The target is 2-amino-4-hydroxy-6-hydroxymethyldihydropteridine pyrophosphokinase from Neisseriaceae.

Target sequence: MNPVYIALGSNLAQPVRQLQSALAALAAHPSVQVAACSSFYRTAPVGYDEQPDFINAVALLQTDLPPPELLRVLQAAEEAAGRVRSFRNAPRTLDLDIIDYGGQVWDTPDLQLPHPRAAERGFVMVPLAEIAPQHRLPSQQQTAAELAAALAGQRVVKLDATLFR

Starting minibinder: MEKLSNKEKVGVLSTKIRENAAKFNKLAKKEPDNDKGLDAILAILDVYQKDYEKYKREYEAEKQ

Backbone model:
Amino acid sequence: MNPVYIALGSNLAQPVRQLQSALAALAAHPSVQVAACSSFYRTAPVGYDEQPDFINAVALLQTDLPPPELLRVLQAAEEAAGRVRSFRNAPRTLDLDIIDYGGQVWDTPDLQLPHPRAAERGFVMVPLAEIAPQHRLPSQQQTAAELAAALAGQRVVKLDATLFR
Amino acid sequence: MEKLSNKEKVGVLSTKIRENAAKFNKLAKKEPDNDKGLDAILAILDVYQKDYEKYKREYEAEKQ
Repeated sequence: MNPVYIALGSNLAQPVRQLQSALAALAAHPSVQVAACSSFYRTAPVGYDEQPDFINAVALLQTDLPPPELLRVLQAAEEAAGRVRSFRNAPRTLDLDIIDYGGQVWDTPDLQLPHPRAAERGFVMVPLAEIAPQHRLPSQQQTAAELAAALAGQRVVKLDATLFR
Repeated sequence: MEKLSNKEKVGVLSTKIRENAAKFNKLAKKEPDNDKGLDAILAILDVYQKDYEKYKREYEAEKQ
């Protein structure tokens, strides 16, 4: 089984419920286990922006699915969770990204691992530091806790709720 | 339940988590505004997930 960190994010109607539905879709998959999940975090858009706040989280998965197949499972979970609150063909309001698949390096048009921008994003590194403070992303010398601290200038507010509650 | 090995407990809990996660999404699709029902399933999932993680750690410790 491979340890996989994923990022979850939503910024439209009922974003917490969408993340819960996405996590439940992953937990229901026979080849995927949810080993840990962070609290929800709220991130405000930068500057004057019409977009609602984002709700973000990080989860640790265990799976034997290869990275391209896991990506397809994440995409299916996005689709299923998006349909809970809207008609089919509505724009999706949920993003699931692979941050780190067991330290593997992938560089294909459809898949880049580790996620190329995760270490620059407080809304990824702060939740990751909650569940895995000592973890180092591939090619990063700093731990998740150290990177999260360096990104403190980005507004990321921890909420009381977690992915299963 | 105390007669089960840690490996067997992990397997049972994995199945219960999968079943209740599927139940959550089925209810969310049919009754998206049923917050009480949805939150009740999440509470069940939380209990099973915490136990799963505990027994998974204990099982992995046995293998070392």

All structures and changes in binding described here were computed, and none was measured.

R18K and N25L, both in the binder's first helix, were together predicted to benefit binding. K18 kept the arginine's contacts with target A28 and P30 and added hydrogen bonds to the target backbone at A27, H29 and V32. L25 gave up a backbone hydrogen bond to target S21 but lay against S21, A24 and A25, a largely nonpolar patch that plausibly suits leucine. Either edit could have supplied the gain, and this mutant became the parent.

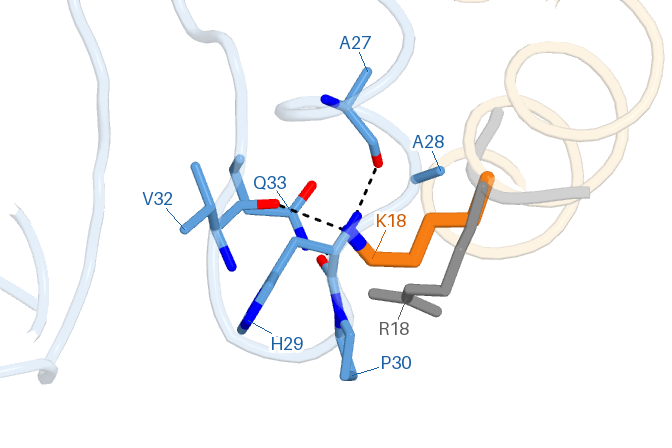
R18K is shown with target A27, A28, H29, P30, V32 and Q33, the old side chain in gray, the new in orange and the target in blue. Each close-up shows one of several predicted models, with close polar atoms joined by dashes; a bond that most other predictions lack is treated as absent in the text.

After L45G and D46L in the second helix, modelled binding moved downward relative to the parent. Both original residues touched target F164; L46 still did, but G45 did not, and binder E53 lost target A35. Glycine probably cost both nonpolar contact and helix stability.

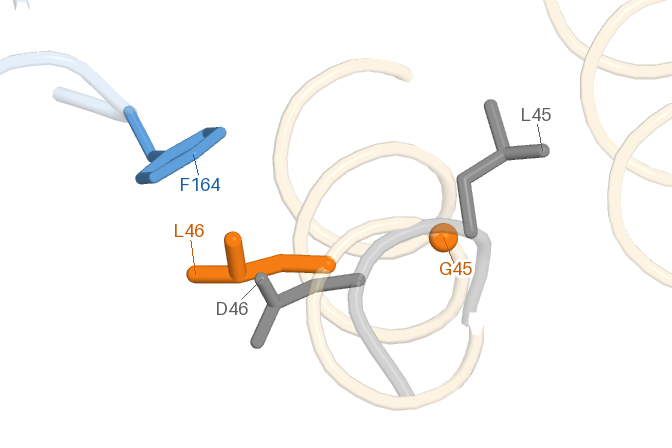
L45G and D46L are shown with target F164.

The A28E mutant, edited in the first helix, was a stronger predicted binder than the parent. Alanine had only grazed target S21, whereas glutamate hydrogen-bonded to it, reached target V84 and formed a salt bridge with R85. The added reach and complementary charge apparently outweighed contacts lost elsewhere, and A28E was carried forward.

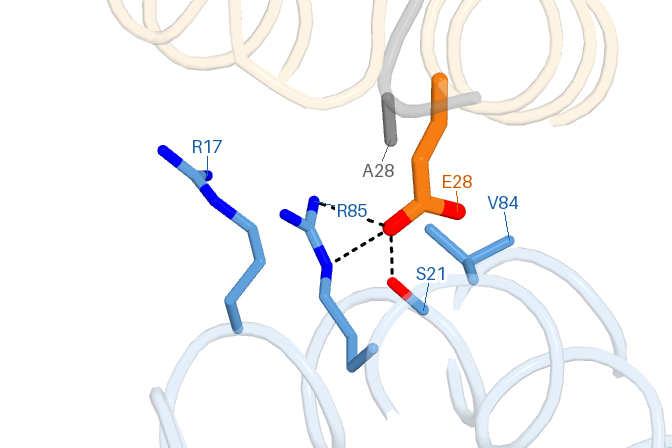
A28E is shown with target R17, S21, V84 and R85.

D35Y, in the second helix, was predicted to harm binding. A salt bridge with target R17 gave way to a hydrogen bond with target Q14, and binder L38 also lost touch with R17. A neutral ring seems a poor substitute for an acid beside this arginine.

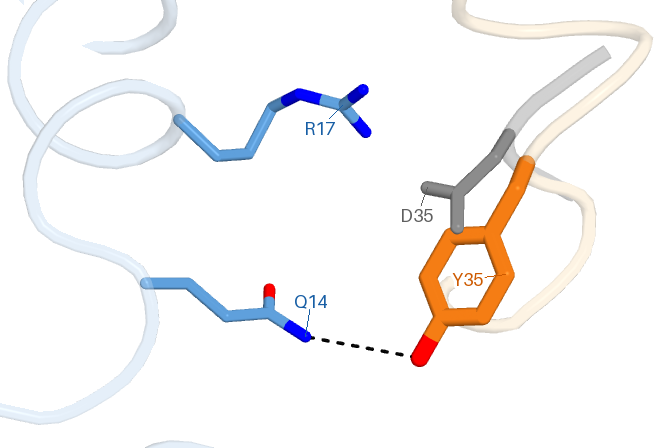
D35Y is shown with target Q14 and R17.

With L25M and D39N, computed binding fell below the parent's. Methionine kept the leucine's contacts with target A24 and A25, while N39 reduced a salt bridge with target R17 to a hydrogen bond. The lost charge is a likely cause, though the edits were not separated.

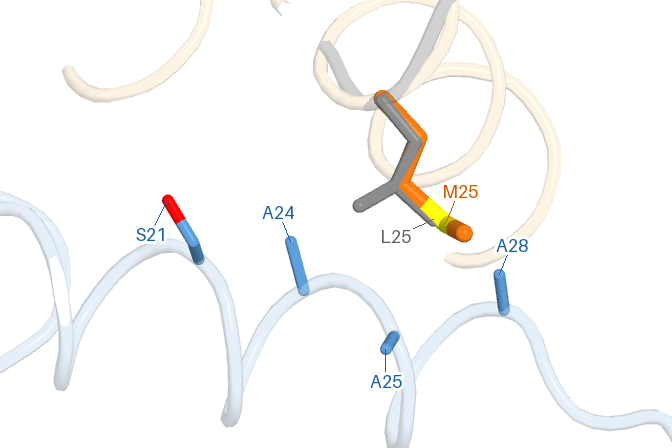
L25M is shown with target S21, A24, A25 and A28.

The mutant carrying P32Q and Y52H was a far weaker predicted binder. In the parent, the backbone of loop residue P32 hydrogen-bonded to target R85, and Y52 in the second helix brushed target Q33, V34 and A35. The mutant could not be placed reliably on the target, so its contacts offered no explanation.

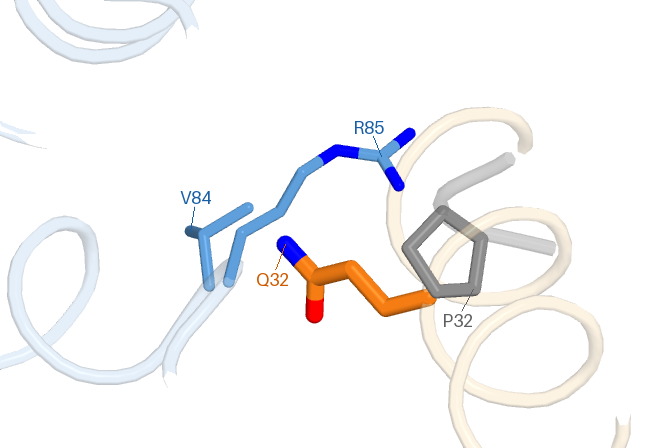
P32Q is shown with target V84 and R85.

L25Q alone was very harmful to modelled binding. Glutamine kept the contact with target A25 but lost that with A24. The size of the drop suggests that a polar amide is badly accommodated against these alanine methyl groups.

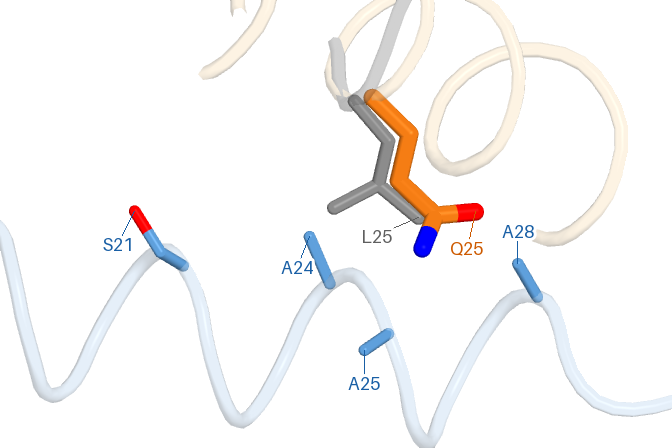
L25Q is shown with target S21, A24, A25 and A28.

After K18I and D46W, predicted binding dropped steeply. The parent's K18 had hydrogen-bonded to the target backbone and its D46 had rested on target F164, but the mutant gave no trustworthy complex. Isoleucine cannot make the lysine's bonds, and tryptophan may have been too bulky.

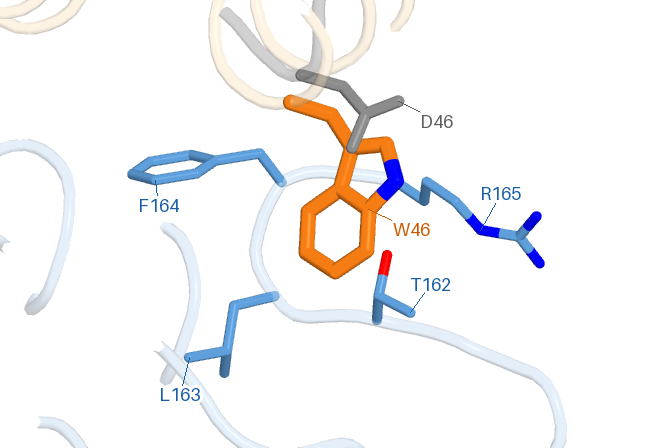
D46W, laid onto the parent's pose, is shown with target T162, L163, F164 and R165.

Set against the parent, the E28I and Q49T mutant was expected to bind far more weakly. Its placement was uncertain. Isoleucine removed the charge that paired with target R85, and threonine may be too short to replace Q49, which reached from the second helix to target F164 and the backbone of V34.

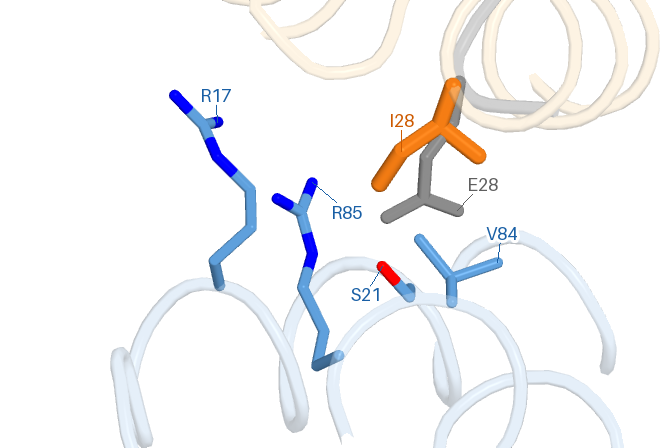
E28I, laid onto the parent's pose, is shown with target R17, S21, V84 and R85.

K18V with Q49R was predicted to be highly detrimental. No dependable arrangement emerged, leaving the new contacts unknown. Both edits replaced side chains that hydrogen-bonded to the target backbone; valine has no donor, and arginine may not fit where glutamine did.

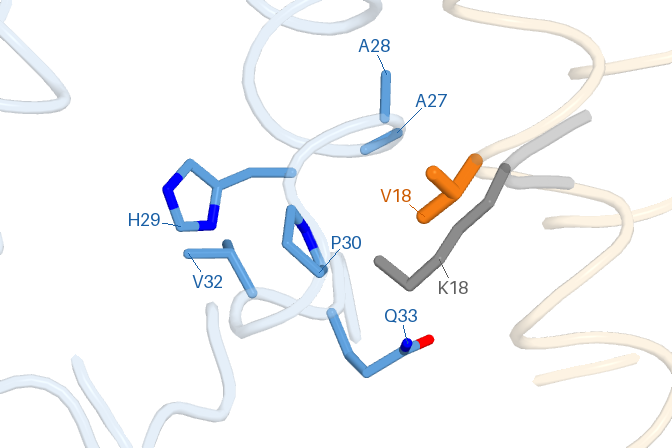
K18V, laid onto the parent's pose, is shown with target A27, A28, H29, P30, V32 and Q33.

With K3G and K56F, computed binding moved upward. Binder position 3, in a loop, made no lasting target contact before or after. In the second helix, K56 had also made none, but F56 settled against Q62 on a target strand. That added surface is the likelier source of the gain, and both edits entered the parent.

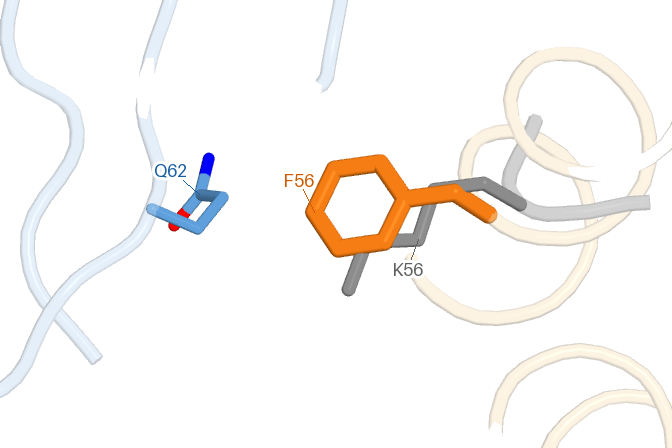
K56F is shown with target Q62.

The mutant with A21V and F56S was a weaker predicted binder. Serine gave up the contact with target Q62. In the first helix, valine met target A24, A27 and A28 as alanine had, but binder K18 lost target P30, so crowding may have contributed too.

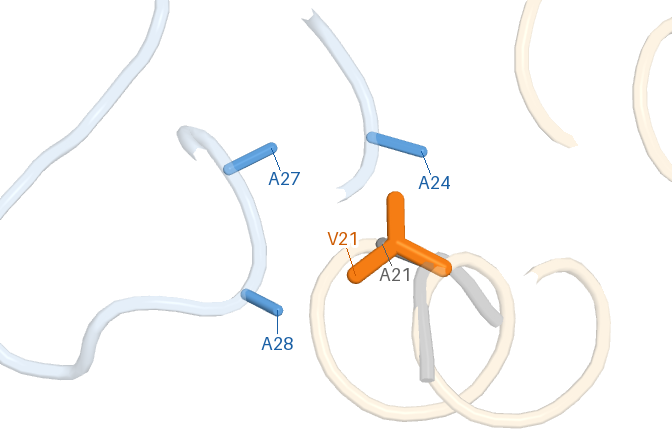
A21V is shown with target A24, A27 and A28.

For predicted binding, L45I was inconsequential, and the parent kept its leucine. Both side chains lay against target F164, which suggests that this ring accepts either aliphatic shape.

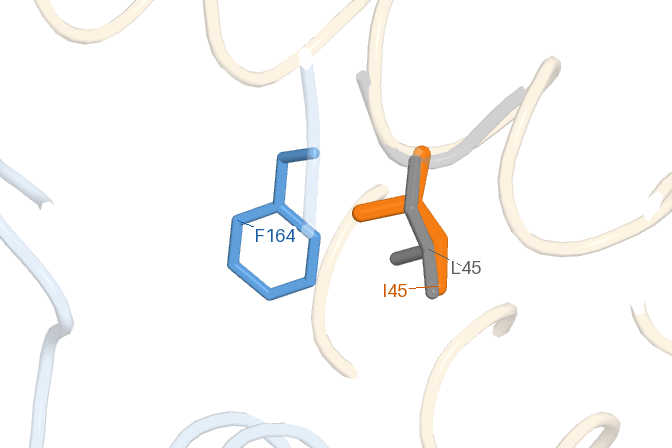
L45I is shown with target F164.

After K50Q in the second helix, modelled binding moved neither up nor down, and the edit was not kept. The lysine's contact with target R165 disappeared, but a contact between two positive side chains was probably worth little.

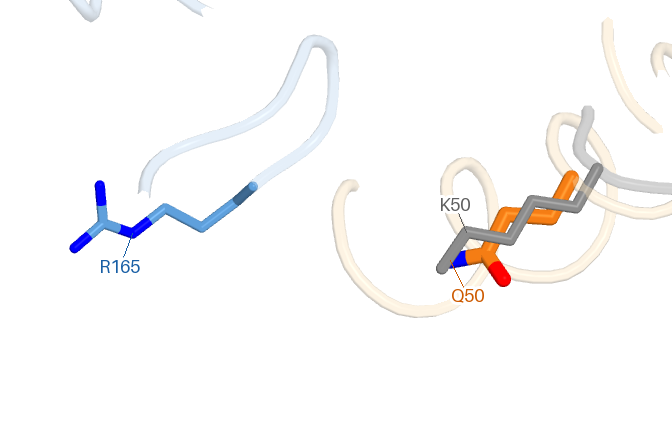
K50Q is shown with target R165.

The K18S and P32E mutant was computed to bind far more weakly than the parent. Serine lost the lysine's hydrogen bonds and only skimmed target A27. The binder shifted, its loop lost the backbone bond to target R85, and its E28 no longer lay against that arginine. Both ends of the first helix's contact surface thus appeared to loosen.

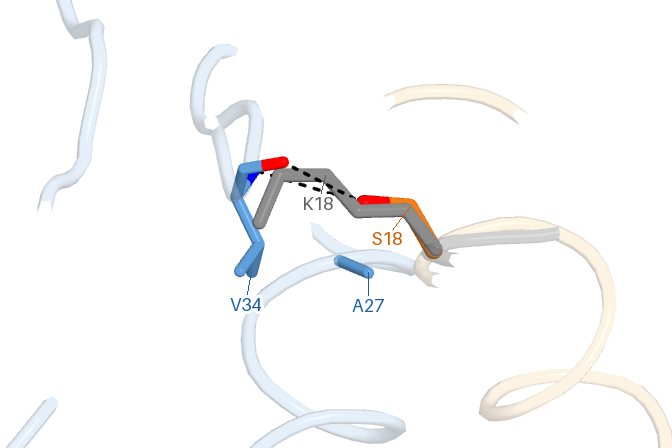
K18S is shown with target A27 and V34, with the parent laid onto the new pose.

T15I and A21S together made no appreciable difference to predicted binding, and neither was retained. Binder position 15, in the first helix, had no stable target contact either way. Serine kept the alanine's contacts with target A24, A27 and A28, presumably because it is nearly as small.

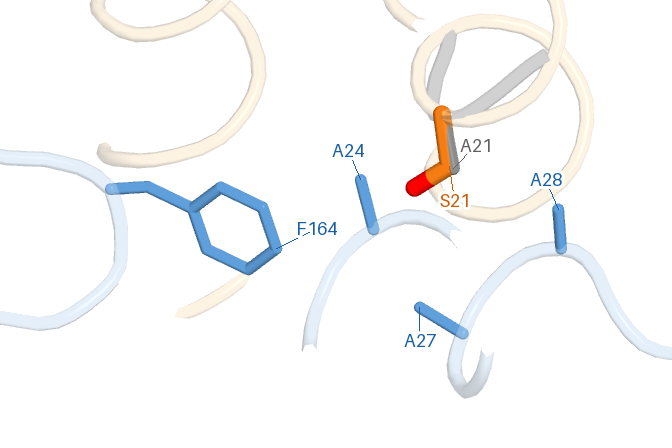
A21S is shown with target A24, A27, A28 and F164.

Following L25Y and P32Y, modelled binding fell sharply. Y25 left target A24 and A25 and made only glancing contact with A80, suggesting that the ring was too large for the leucine's site. Y32 lost the backbone bond to target R85, and binder E28 also stopped resting against that residue.

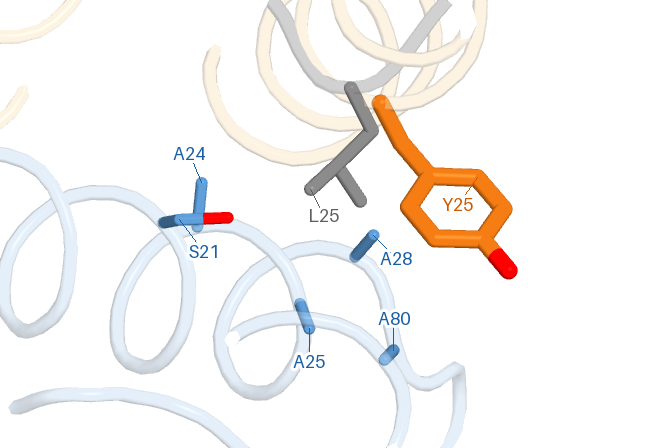
L25Y is shown with target S21, A24, A25, A28 and A80.

The mutant combining A21V and E53V was a much weaker predicted binder. V21 kept the contacts with target A24, A27 and A28, while binder K18 again lost target P30. In the second helix, E53 had lain along target A35 and A36, but the shorter valine scarcely reached A35. A new contact between binder Q49 and target V34 evidently did not compensate.

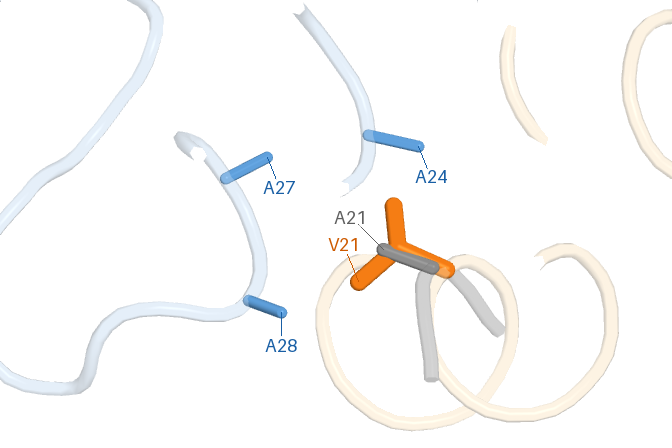
A21V is shown with target A24, A27 and A28.

A21M with E28M was predicted to do severe harm to binding. M28 still touched target V84 and R85 but lacked the salt bridge and the hydrogen bond to target S21. M21 lost target A28, and contacts rearranged around binder F24, L25 and L42. Both lost charge and added bulk could have mattered.

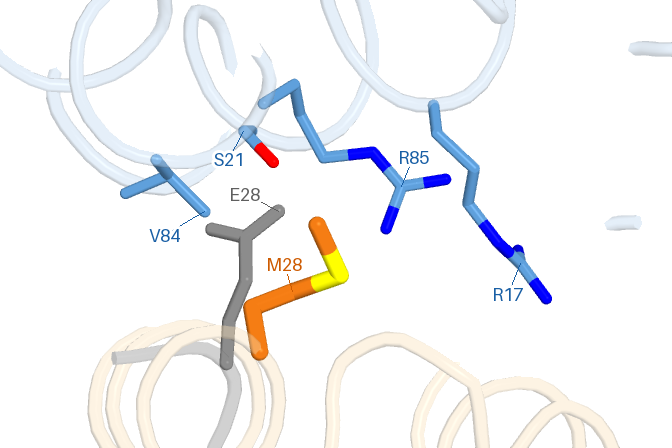
E28M is shown with target R17, S21, V84 and R85.

The best design carried K3G, R18K, N25L, A28E and K56F, and was predicted to bind far better than the start.

Final sequence: MEGLSNKEKVGVLSTKIKENAAKFLKLEKKEPDNDKGLDAILAILDVYQKDYEKYFREYEAEKQ

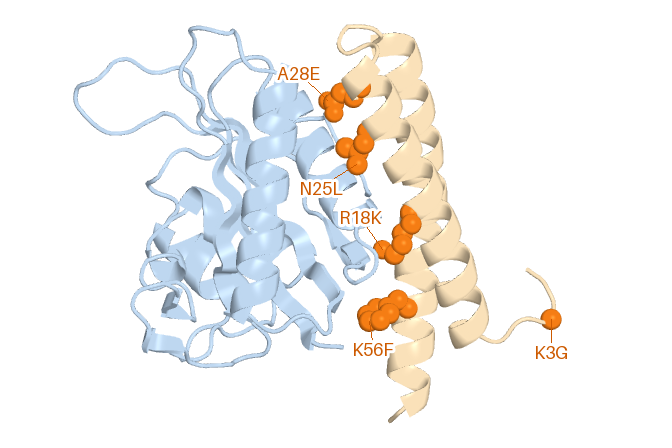
The final complex is shown with the target in pale blue, the binder in pale orange and the side chains that differ from the start as orange spheres.

Along the binder's first helix, the predictions favor lysine at 18 to bond with the target backbone, a small residue at 21, leucine at 25 beside F24 to cover the target's alanine-rich helix, and glutamate at 28 for target S21 and R85. Proline at 32 is best kept, though it was only ever changed alongside other positions. Along the second helix, they favor acids at 35 and 39 around target R17, leucine or isoleucine at 45 against target F164, glutamine at 49 for the backbone of target V34, glutamate at 53 along target A35 and A36, and phenylalanine at 56 against target Q62.

The preferences at binder positions 25, 28, 35 and 45 rest on single edits and are the firmest. The predictions argue against neutralizing the acids that face the target's arginines, putting a polar or bulky side chain at 25, adding much bulk at 21, or shortening the residues that reach the target backbone.